# A helical minibinder against bacterial D-aminoacyl-tRNA deacylase

A proline near the start of a helix is the landmark of this site on bacterial D-aminoacyl-tRNA deacylase, an enzyme that removes D-amino acids from mischarged tRNAs. The binder is an 89-residue miniprotein. Nothing here is measured: all structures and binding outcomes are computed predictions.

Target sequence: MKLVIQRVLQAQVYIDDNLFSAIGPGLMLLLGIHHQDNLEQILWSVDKLVHLRIFNDENGKMNRNVKECEGEILVVSQFTLYGNCLNGRRPDFIQAASPPIALSLYRQFIDELKKEAPHVKTGQFGAQMQVSLTNDGPVTFILESLDRRKA

Starting binder sequence: SEEEELEPLLGYKPSPKVNGKISQEDLETYIALGLLKYLQSKDPELKAKYKRAVERNIARFHRLYPNETKNARFFKEVKEHIAKHEAAQ

Structure prediction before any mutation:
């Protein structure tokens, strides 16, 4: 499982030029599902994500997590995070889960995240989406649970 | 129906119905979750129930959305996952 995590002042998803969802200050997540992912990667990723200390405290130090800041979280599915660009000019996506597996684990990820964080918004799985944001910092992290996999 | 019987076992809460019927997105989500439950179940009776739910929800999709062709690859992949899994048993 791979997450690209951006600290944002705001973020929006548009579908067919209509606003689908939006957040204020918080985190915008690009979520990629690996074909070997299961509930263990979901639980690890959610726990790690909600406890990351990447928001500034009163002294300007990144000592606060998204929950302590009452931040919002926008989750956008992004299978291209498993795009392999090493062979030729066309990426391959061999490591990405197939659409039905990715959809099921994406849904489970959102359900587990909502148990931990109260302000979760999403894009629409498999839709063409326009994602706009203002990265606050900038602050960007890549979280990958497969490198910590148990099998 | 069997589809409705198994909906609580999948743990997914659907969006409100559109024009009195389940949305394409929600129905695809049921099929995807049913596939995952099928692949992960160790109990042969639950496994058989999830497989039937997947098959019946694909048939339900074609009944409710007979002119929709965008999902053909999605359903093919679902069936291929089941076939590959059964061949490995």
């Amino acid at each position: 499982m791979k997450l690209v995590i951006q600290r944002v002042l705001q973020a929006q998803v548009y579908i067919d030029d209509n606003l689908f969802s939006a957040i204020g200050p918080g985190l915008m997540l690009l979520l990629g599902i690996h074909h070997q992912d299961n509930l263990e990667q979901i639980l690890w990723s959610v726990d790690k994500l909600v406890h990351l200390r990447i928001f500034n405290d009163e002294n300007g130090k990144m000592n606060r997590n998204v929950k302590e800041c009452e931040g919002e979280i926008l989750v956008v599915s992004q299978f291209t995070l498993y795009g392999n660009c090493l062979n030729g000019r066309r990426p391959d996506f061999i490591q990405a889960a197939s659409p039905p597996i990715a959809l099921s684990l994406y849904r489970q990820f959102i359900d587990e995240l909502k148990k931990e964080a109260p302000h979760v918004k999403t894009g629409q799985f498999g839709a063409q989406m326009q994602v706009s944001l203002t990265n606050d910092g900038p602050v960007t992290f890549i979280l990958e649970s497969l490198d910590r996999r148990k099998a | 129906s069997e589809e409705e019987e198994l909906e609580p076992l999948l743990g997914y809460k659907p969006s409100p119905k559109v024009n009195g019927k389940i949305s394409q997105e929600d129905l695809e989500t049921y099929i995807a979750l049913g596939l995952l439950k099928y692949l992960q179940s160790k109990d042969p009776e639950l496994k058989a129930k999830y497989k039937r739910a997947v098959e019946r929800n694909i048939a339900r999709f074609h009944r409710l959305y007979p002119n929709e062709t965008k999902n053909a690859r999605f359903f093919k992949e679902v069936k291929e996952h089941i076939a590959k899994h059964e061949a490995a048993q």

That proline is the target's Pro100, in a helical stretch running from Pro99 to Gln108. The binder meets it with helices 2 and 4. Each variant makes several changes to the parent, the best design so far, and is compared with that parent. Changes always refer to binder positions.

## Helix 2 along the target helix

Once E28D, L35A and L39I are made, the binder is predicted to grip the target far more loosely than the parent does. The parent's Leu35 rests on the target's Pro100 and Ile101, while Glu28 and Leu39 only graze Leu103 and Ile101, respectively. Alanine probably leaves that nonpolar patch uncovered. The variant has no reliable modelled placement, however, so its own contacts are unknown.

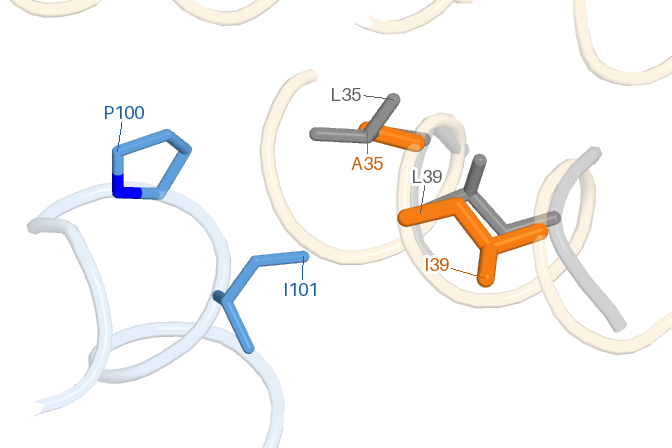
L35A and L39I near Pro100 and Ile101, with old side chains gray, new ones orange and target residues blue. The close-ups each come from a single predicted structure, whose polar contacts are dashed; the text goes by what most predictions agree on, which may be fewer bonds.

The predicted outcome of E25I, L33D and L35Y for target engagement is a large loss. Aspartate puts a charge where the binder's Leu33 lies against the target's Ser104, and tyrosine may be too bulky for Leu35's place. Glu25 has only a glancing contact with the target's Gln124. No dependable complex emerges to separate these effects.

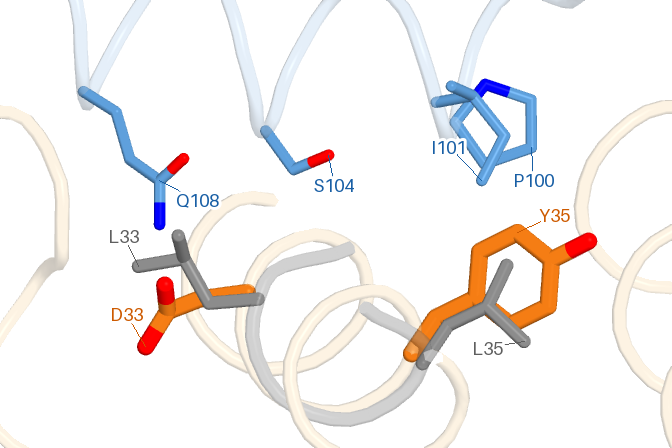
L35Y and L33D with the target's Pro100, Ile101, Ser104 and Gln108.

## Around binder position 32

In the model, E28R, A32F and E77W together appear strongly unfavorable to binding. The binder's Ala32 nestles among the target's Pro100, Leu103 and Ser104, and its Glu77 lies over Pro99 and Pro100. Large aromatic rings at these positions could hold the helices apart, which would explain why the variant finds no settled position.

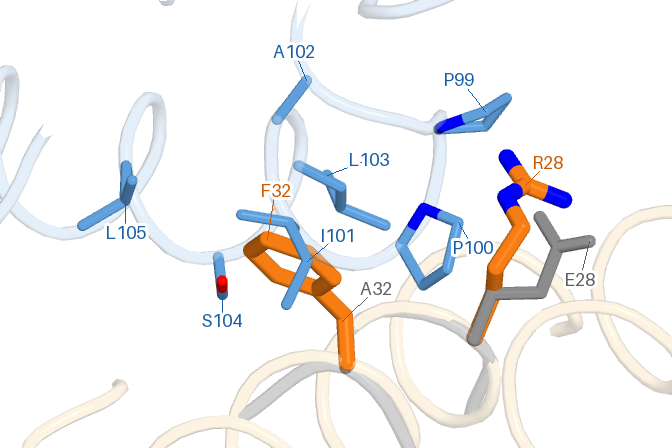
A32F and E28R beside the target's Pro100, Leu103 and Ser104.

With A32L, L33Q and E77D in place, the expected grip is much weaker than the parent's. Leucine is nonpolar like Ala32 but needs considerably more room. Glutamine makes the contact with the target's Ser104 polar, and aspartate draws the charge at position 77 closer to the binder's backbone. Any of these might account for the uncertain docking.

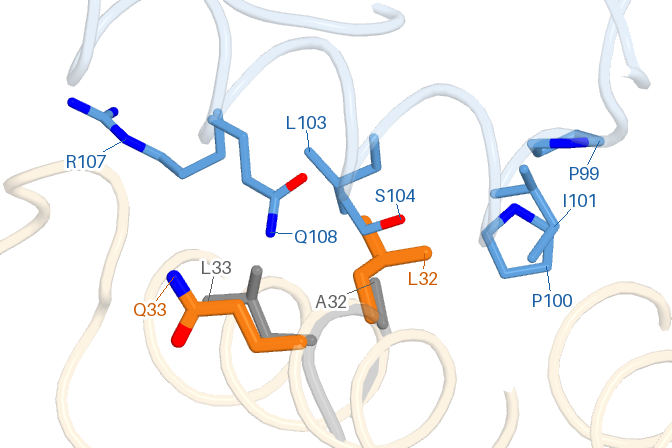
A32L and L33Q with the target's Pro100, Leu103, Ser104 and Arg107.

For E28H, A32I and E77D, the computed result is a steep drop in engagement, again without a trustworthy complex. Isoleucine branches next to the backbone, just where Ala32 approaches the target. Crowding is a reasonable inference, although E77D is also shared with the previous variant. The binder's Ala32 stays.

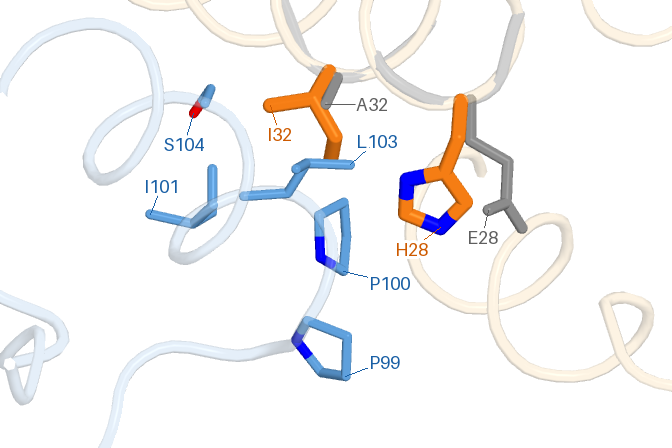
A32I and E28H near the target's Pro100, Leu103 and Ser104.

## Helix 4 and its neighbors on helix 2

It seems from the prediction that E25R, L35D and H81R are highly detrimental to binding. The parent's His81 hydrogen-bonds to Ser98, in a target loop, and leans on Ile101. Long, flexible arginine may not reproduce both roles, while Asp35 brings a charge to the nonpolar Pro100 and Ile101. The model cannot place this variant with confidence.

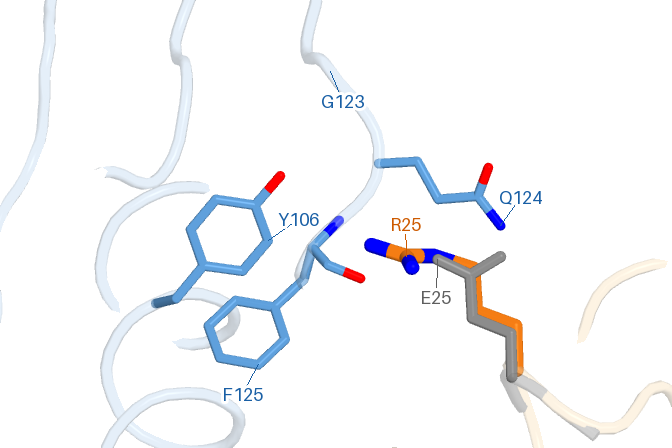
E25R beside the target's Tyr106, Gln124 and Phe125.

Once E28A, L33P and H81S are introduced, the binder is expected to hold on far less well, and its position becomes uncertain. Proline lacks a backbone amide hydrogen and probably distorts helix 2 where it meets the target's Ser104. Serine can hydrogen-bond, but may be too short to replace His81 against the target's Ser98 and Ile101.

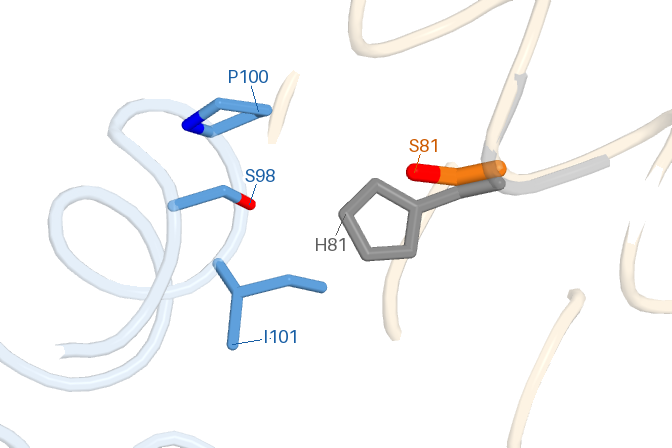
H81S with the target's Ser98, Pro100 and Ile101.

The modelled effect of E28L, E77A and K79D on engagement is an improvement. Leu28 brushes the target's Leu103 as lightly as glutamate did. Ala77 keeps the contact with Pro100 but gives up Pro99, and position 79 has no lasting target contact before or after. New contacts therefore do not explain the gain. Removing two carboxylates from beside a nonpolar surface may help, as may alanine's preference for helices. All three changes pass into the new parent.

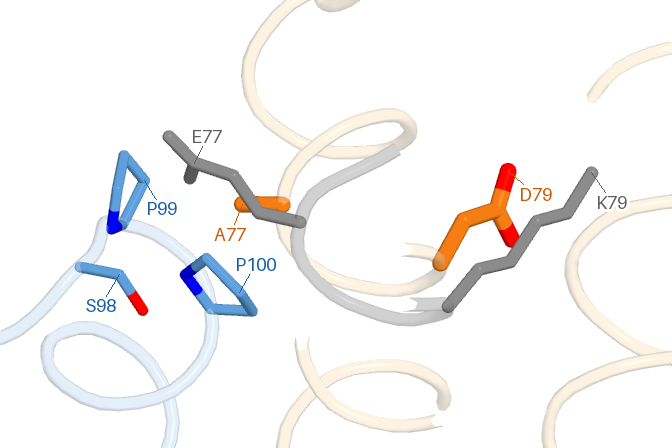
E77A and K79D with the target's Ser98, Pro99 and Pro100.

## The nonpolar patch from Pro99 to Leu105

Placed in this parent, Y12R, L35F and L36R look very unfavorable to predicted binding, leaving no credible docked arrangement. Tyr12, in a binder loop, lies against the target's Arg107, so arginine there would bring like charges together. Arg36 puts another charge where leucine covers the target's Ser104 and Leu105, and Phe35 may crowd Ile101.

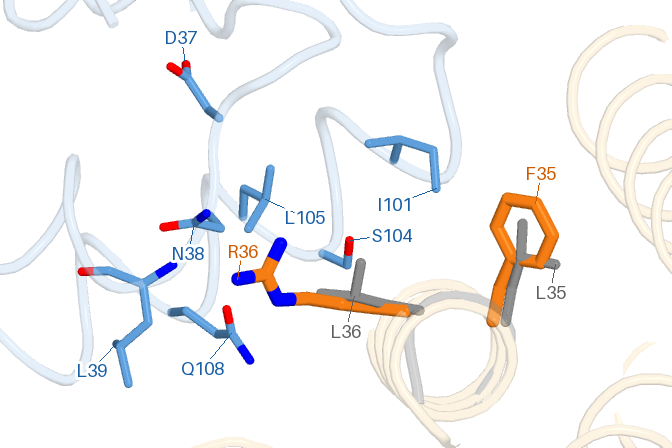
L36R and L35F near the target's Asn38, Ile101, Ser104 and Leu105.

After L35V, L39M and F74H, the computed hold on the target is far looser, and the complex is poorly defined. The parent's Phe74 spans the target's Pro99, Pro100 and Leu103. Aromatic faces suit proline rings, and the smaller, more polar histidine probably covers this patch less well. Valine also shortens the binder's reach from position 35.

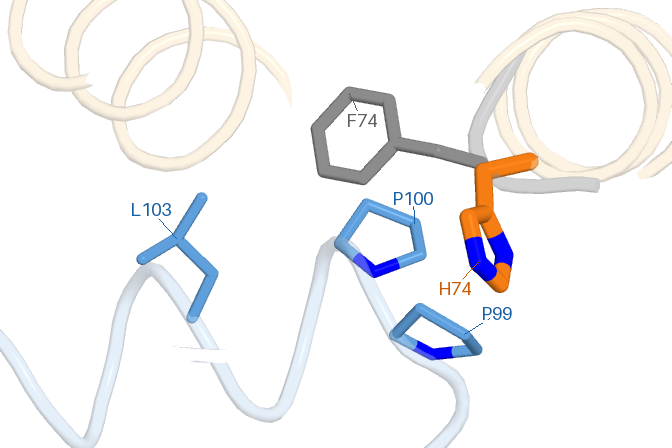
F74H with the target's Pro99, Pro100 and Leu103.

The outcome of L28A, A32V and F74D is a large predicted loss of engagement. Aspartate replaces the ring over the target's prolines with a charge, valine adds bulk at the close-fitting position 32, and Ala28 probably falls short of the target's Leu103. With no reliable placement and such a drastic change at 74, this says little about valine alone.

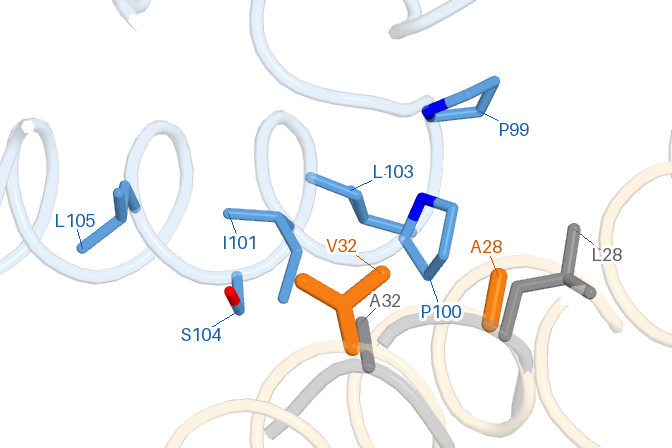
A32V and L28A beside the target's Pro100, Leu103 and Ser104.

Taken together, L28V, L35A and L39A appear to be a major setback for modelled binding, and no stable placement is found. Each trims a binder leucine facing the target's Leu103, Pro100 or Ile101. Lost nonpolar contact is the likely cause, most plausibly at Leu35, since the other two make only marginal contact.

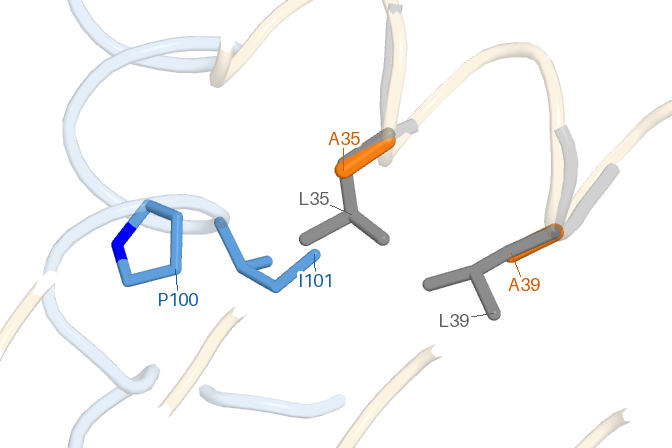
L35A and L39A with the target's Pro100 and Ile101.

Once P8E, E68D and V78T are made, the binder is predicted to grip more tightly than the parent. Thr78 only skims the target's Pro100, where valine sat firmly against it, and neither position 8 nor 68 holds a steady target contact in either design. The contacts do not account for the gain, though replacing proline could steady the binder's helix 1. This variant becomes the parent.

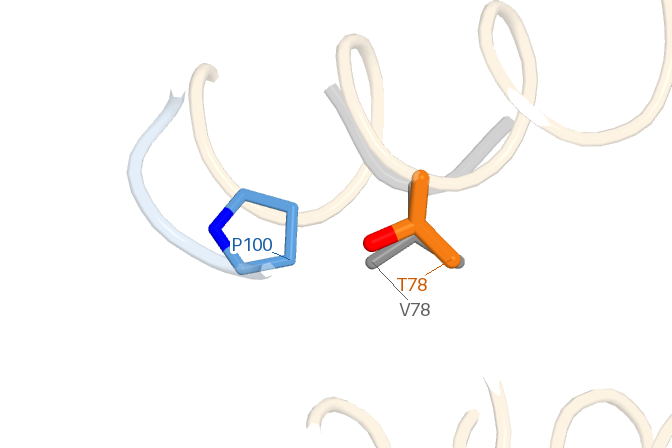
V78T beside the target's Pro100.

## Toward Gln108 and the flanking loops

For P14M, L36F and H85A, the predicted outcome is better engagement. The binder's Phe36 keeps leucine's contacts with the target's Ser104 and Leu105 and extends to Gln108, suggesting room for a broad ring here. Positions 14 and 85 make no sustained target contact before or after. Phe36 is the most visible explanation, but it is not tested alone, and all three changes are carried forward.

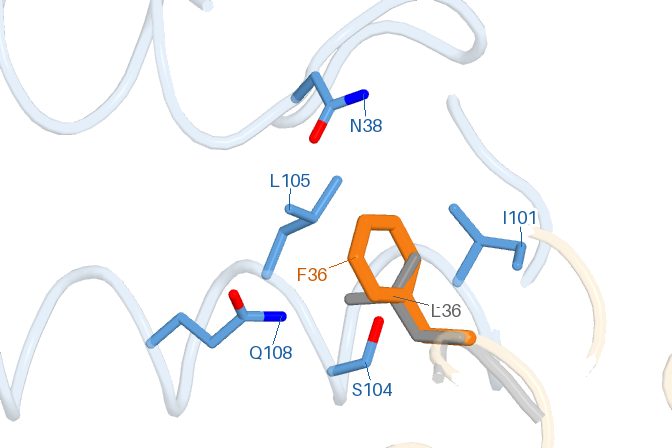
L36F with the target's Asn38, Ser104, Leu105 and Gln108.

The model suggests that F36L, R73Q and H81R are strongly unfavorable to binding. In this parent, Arg73 lies along the target's Pro99, and His81 retains its hydrogen bond to Ser98. Returning to Leu36 presumably gives up the target's Gln108. Yet earlier parents dock with leucine there, so the changes at 73 and 81 are likelier reasons that this variant lacks a convincing placement.

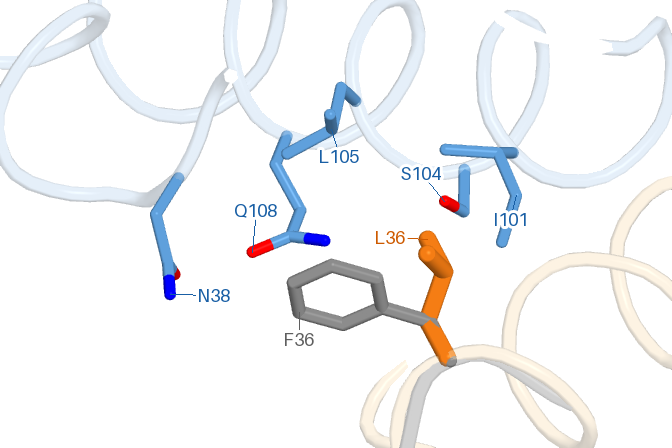
F36L near the target's Ser104, Leu105 and Gln108.

With L28V, Q40Y and F74Y, the binder's expected grip loosens greatly and its docking becomes unreliable. The parent's Gln40 hydrogen-bonds to Asn38 in a target loop, a pairing of amides that rigid tyrosine may not reproduce. Tyr74 adds a hydroxyl near the target's prolines and Leu103, perhaps without room or a partner, and Val28 has less reach than leucine.

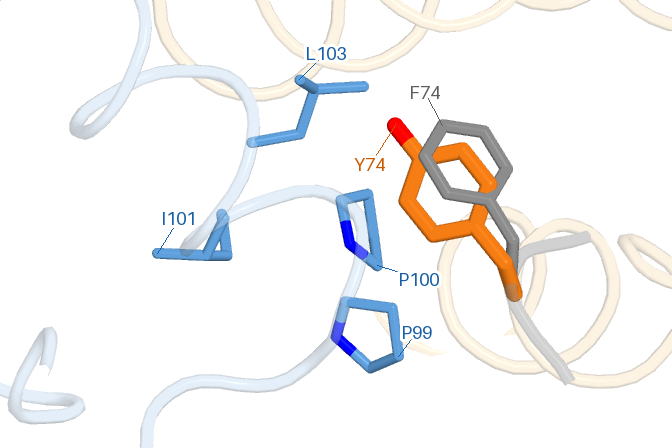
F74Y with the target's Pro99, Pro100 and Leu103.

The computed consequence of T29M, Q40S and R73I is a sharp fall in engagement, with no well-defined complex. The binder's compact Thr29 sits against the target's Arg107, where methionine may not fit. Serine is probably too short to reach the target's Asn38, and branched isoleucine may not follow Pro99 as arginine's long chain does.

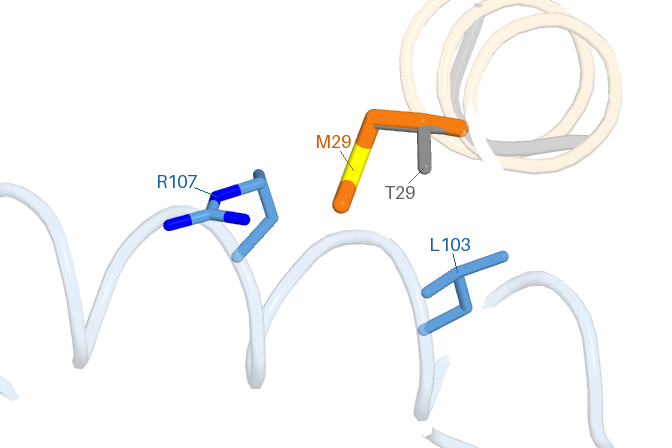
T29M beside the target's Leu103 and Arg107.

It seems that E25D, L33E and Q40Y are very damaging to predicted binding. In this parent, Glu25 hydrogen-bonds to the target's Gln124, and the shorter aspartate may fall short. Glu33 sets a charge against the target's Ser104, while Tyr40 again removes the amide that pairs with Asn38. The variant cannot be placed reliably, and the parent stands.

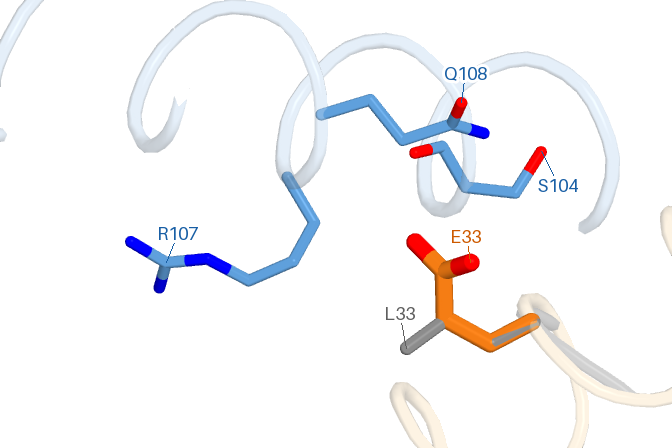
L33E with the target's Ser104, Arg107 and Gln108.

## The resulting design

The best design is the variant that introduces P14M, L36F and H85A, and it also carries E28L, E77A, K79D, P8E, E68D and V78T. Its predicted binding is far better than the starting design's, and its interface is modelled with confidence.

Final binder sequence: SEEEELEELLGYKMSPKVNGKISQEDLLTYIALGLFKYLQSKDPELKAKYKRAVERNIARFHRLYPNDTKNARFFKATDEHIAKAEAAQ

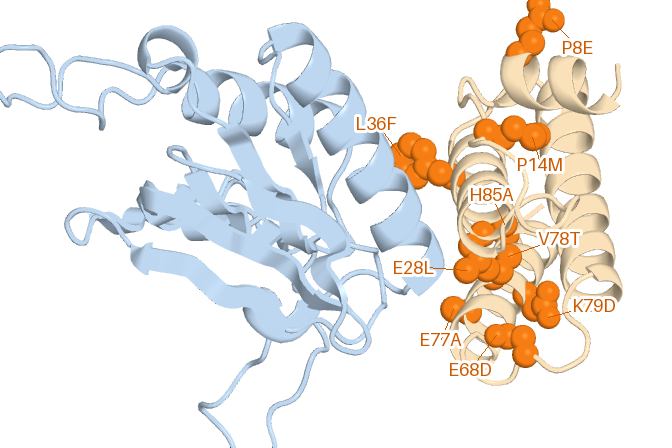
The whole final complex, with the target pale blue, the binder pale orange and side chains that differ from the start as orange spheres.

## What the target asks of a binder

The predictions favor close, mostly nonpolar cover of the target helix around Pro100. Because changes always come in groups, preferences at single positions remain inferences.

At the center, the favored binder has a small Ala32 against Pro100, Leu103 and Ser104, with Leu33 on Ser104, Leu35 on Pro100 and Ile101, and Phe74 across both prolines and Leu103. Position 36 suits a large nonpolar side chain, with phenylalanine reaching Gln108. Leu28, Ala77 and Thr78 all appear in improved variants despite modest contacts.

At the rim, the predictions favor keeping the binder's hydrogen bonds from Glu25 to Gln124, Gln40 to Asn38 and His81 to Ser98. They also favor retaining Tyr12 and Thr29 against the target's Arg107, and Arg73 along its Pro99.

They argue against added bulk at binder position 32, polar residues or proline at 33, a charge at 36, and any of the tested replacements for Leu35, Phe74 or His81, whether smaller, larger or more polar.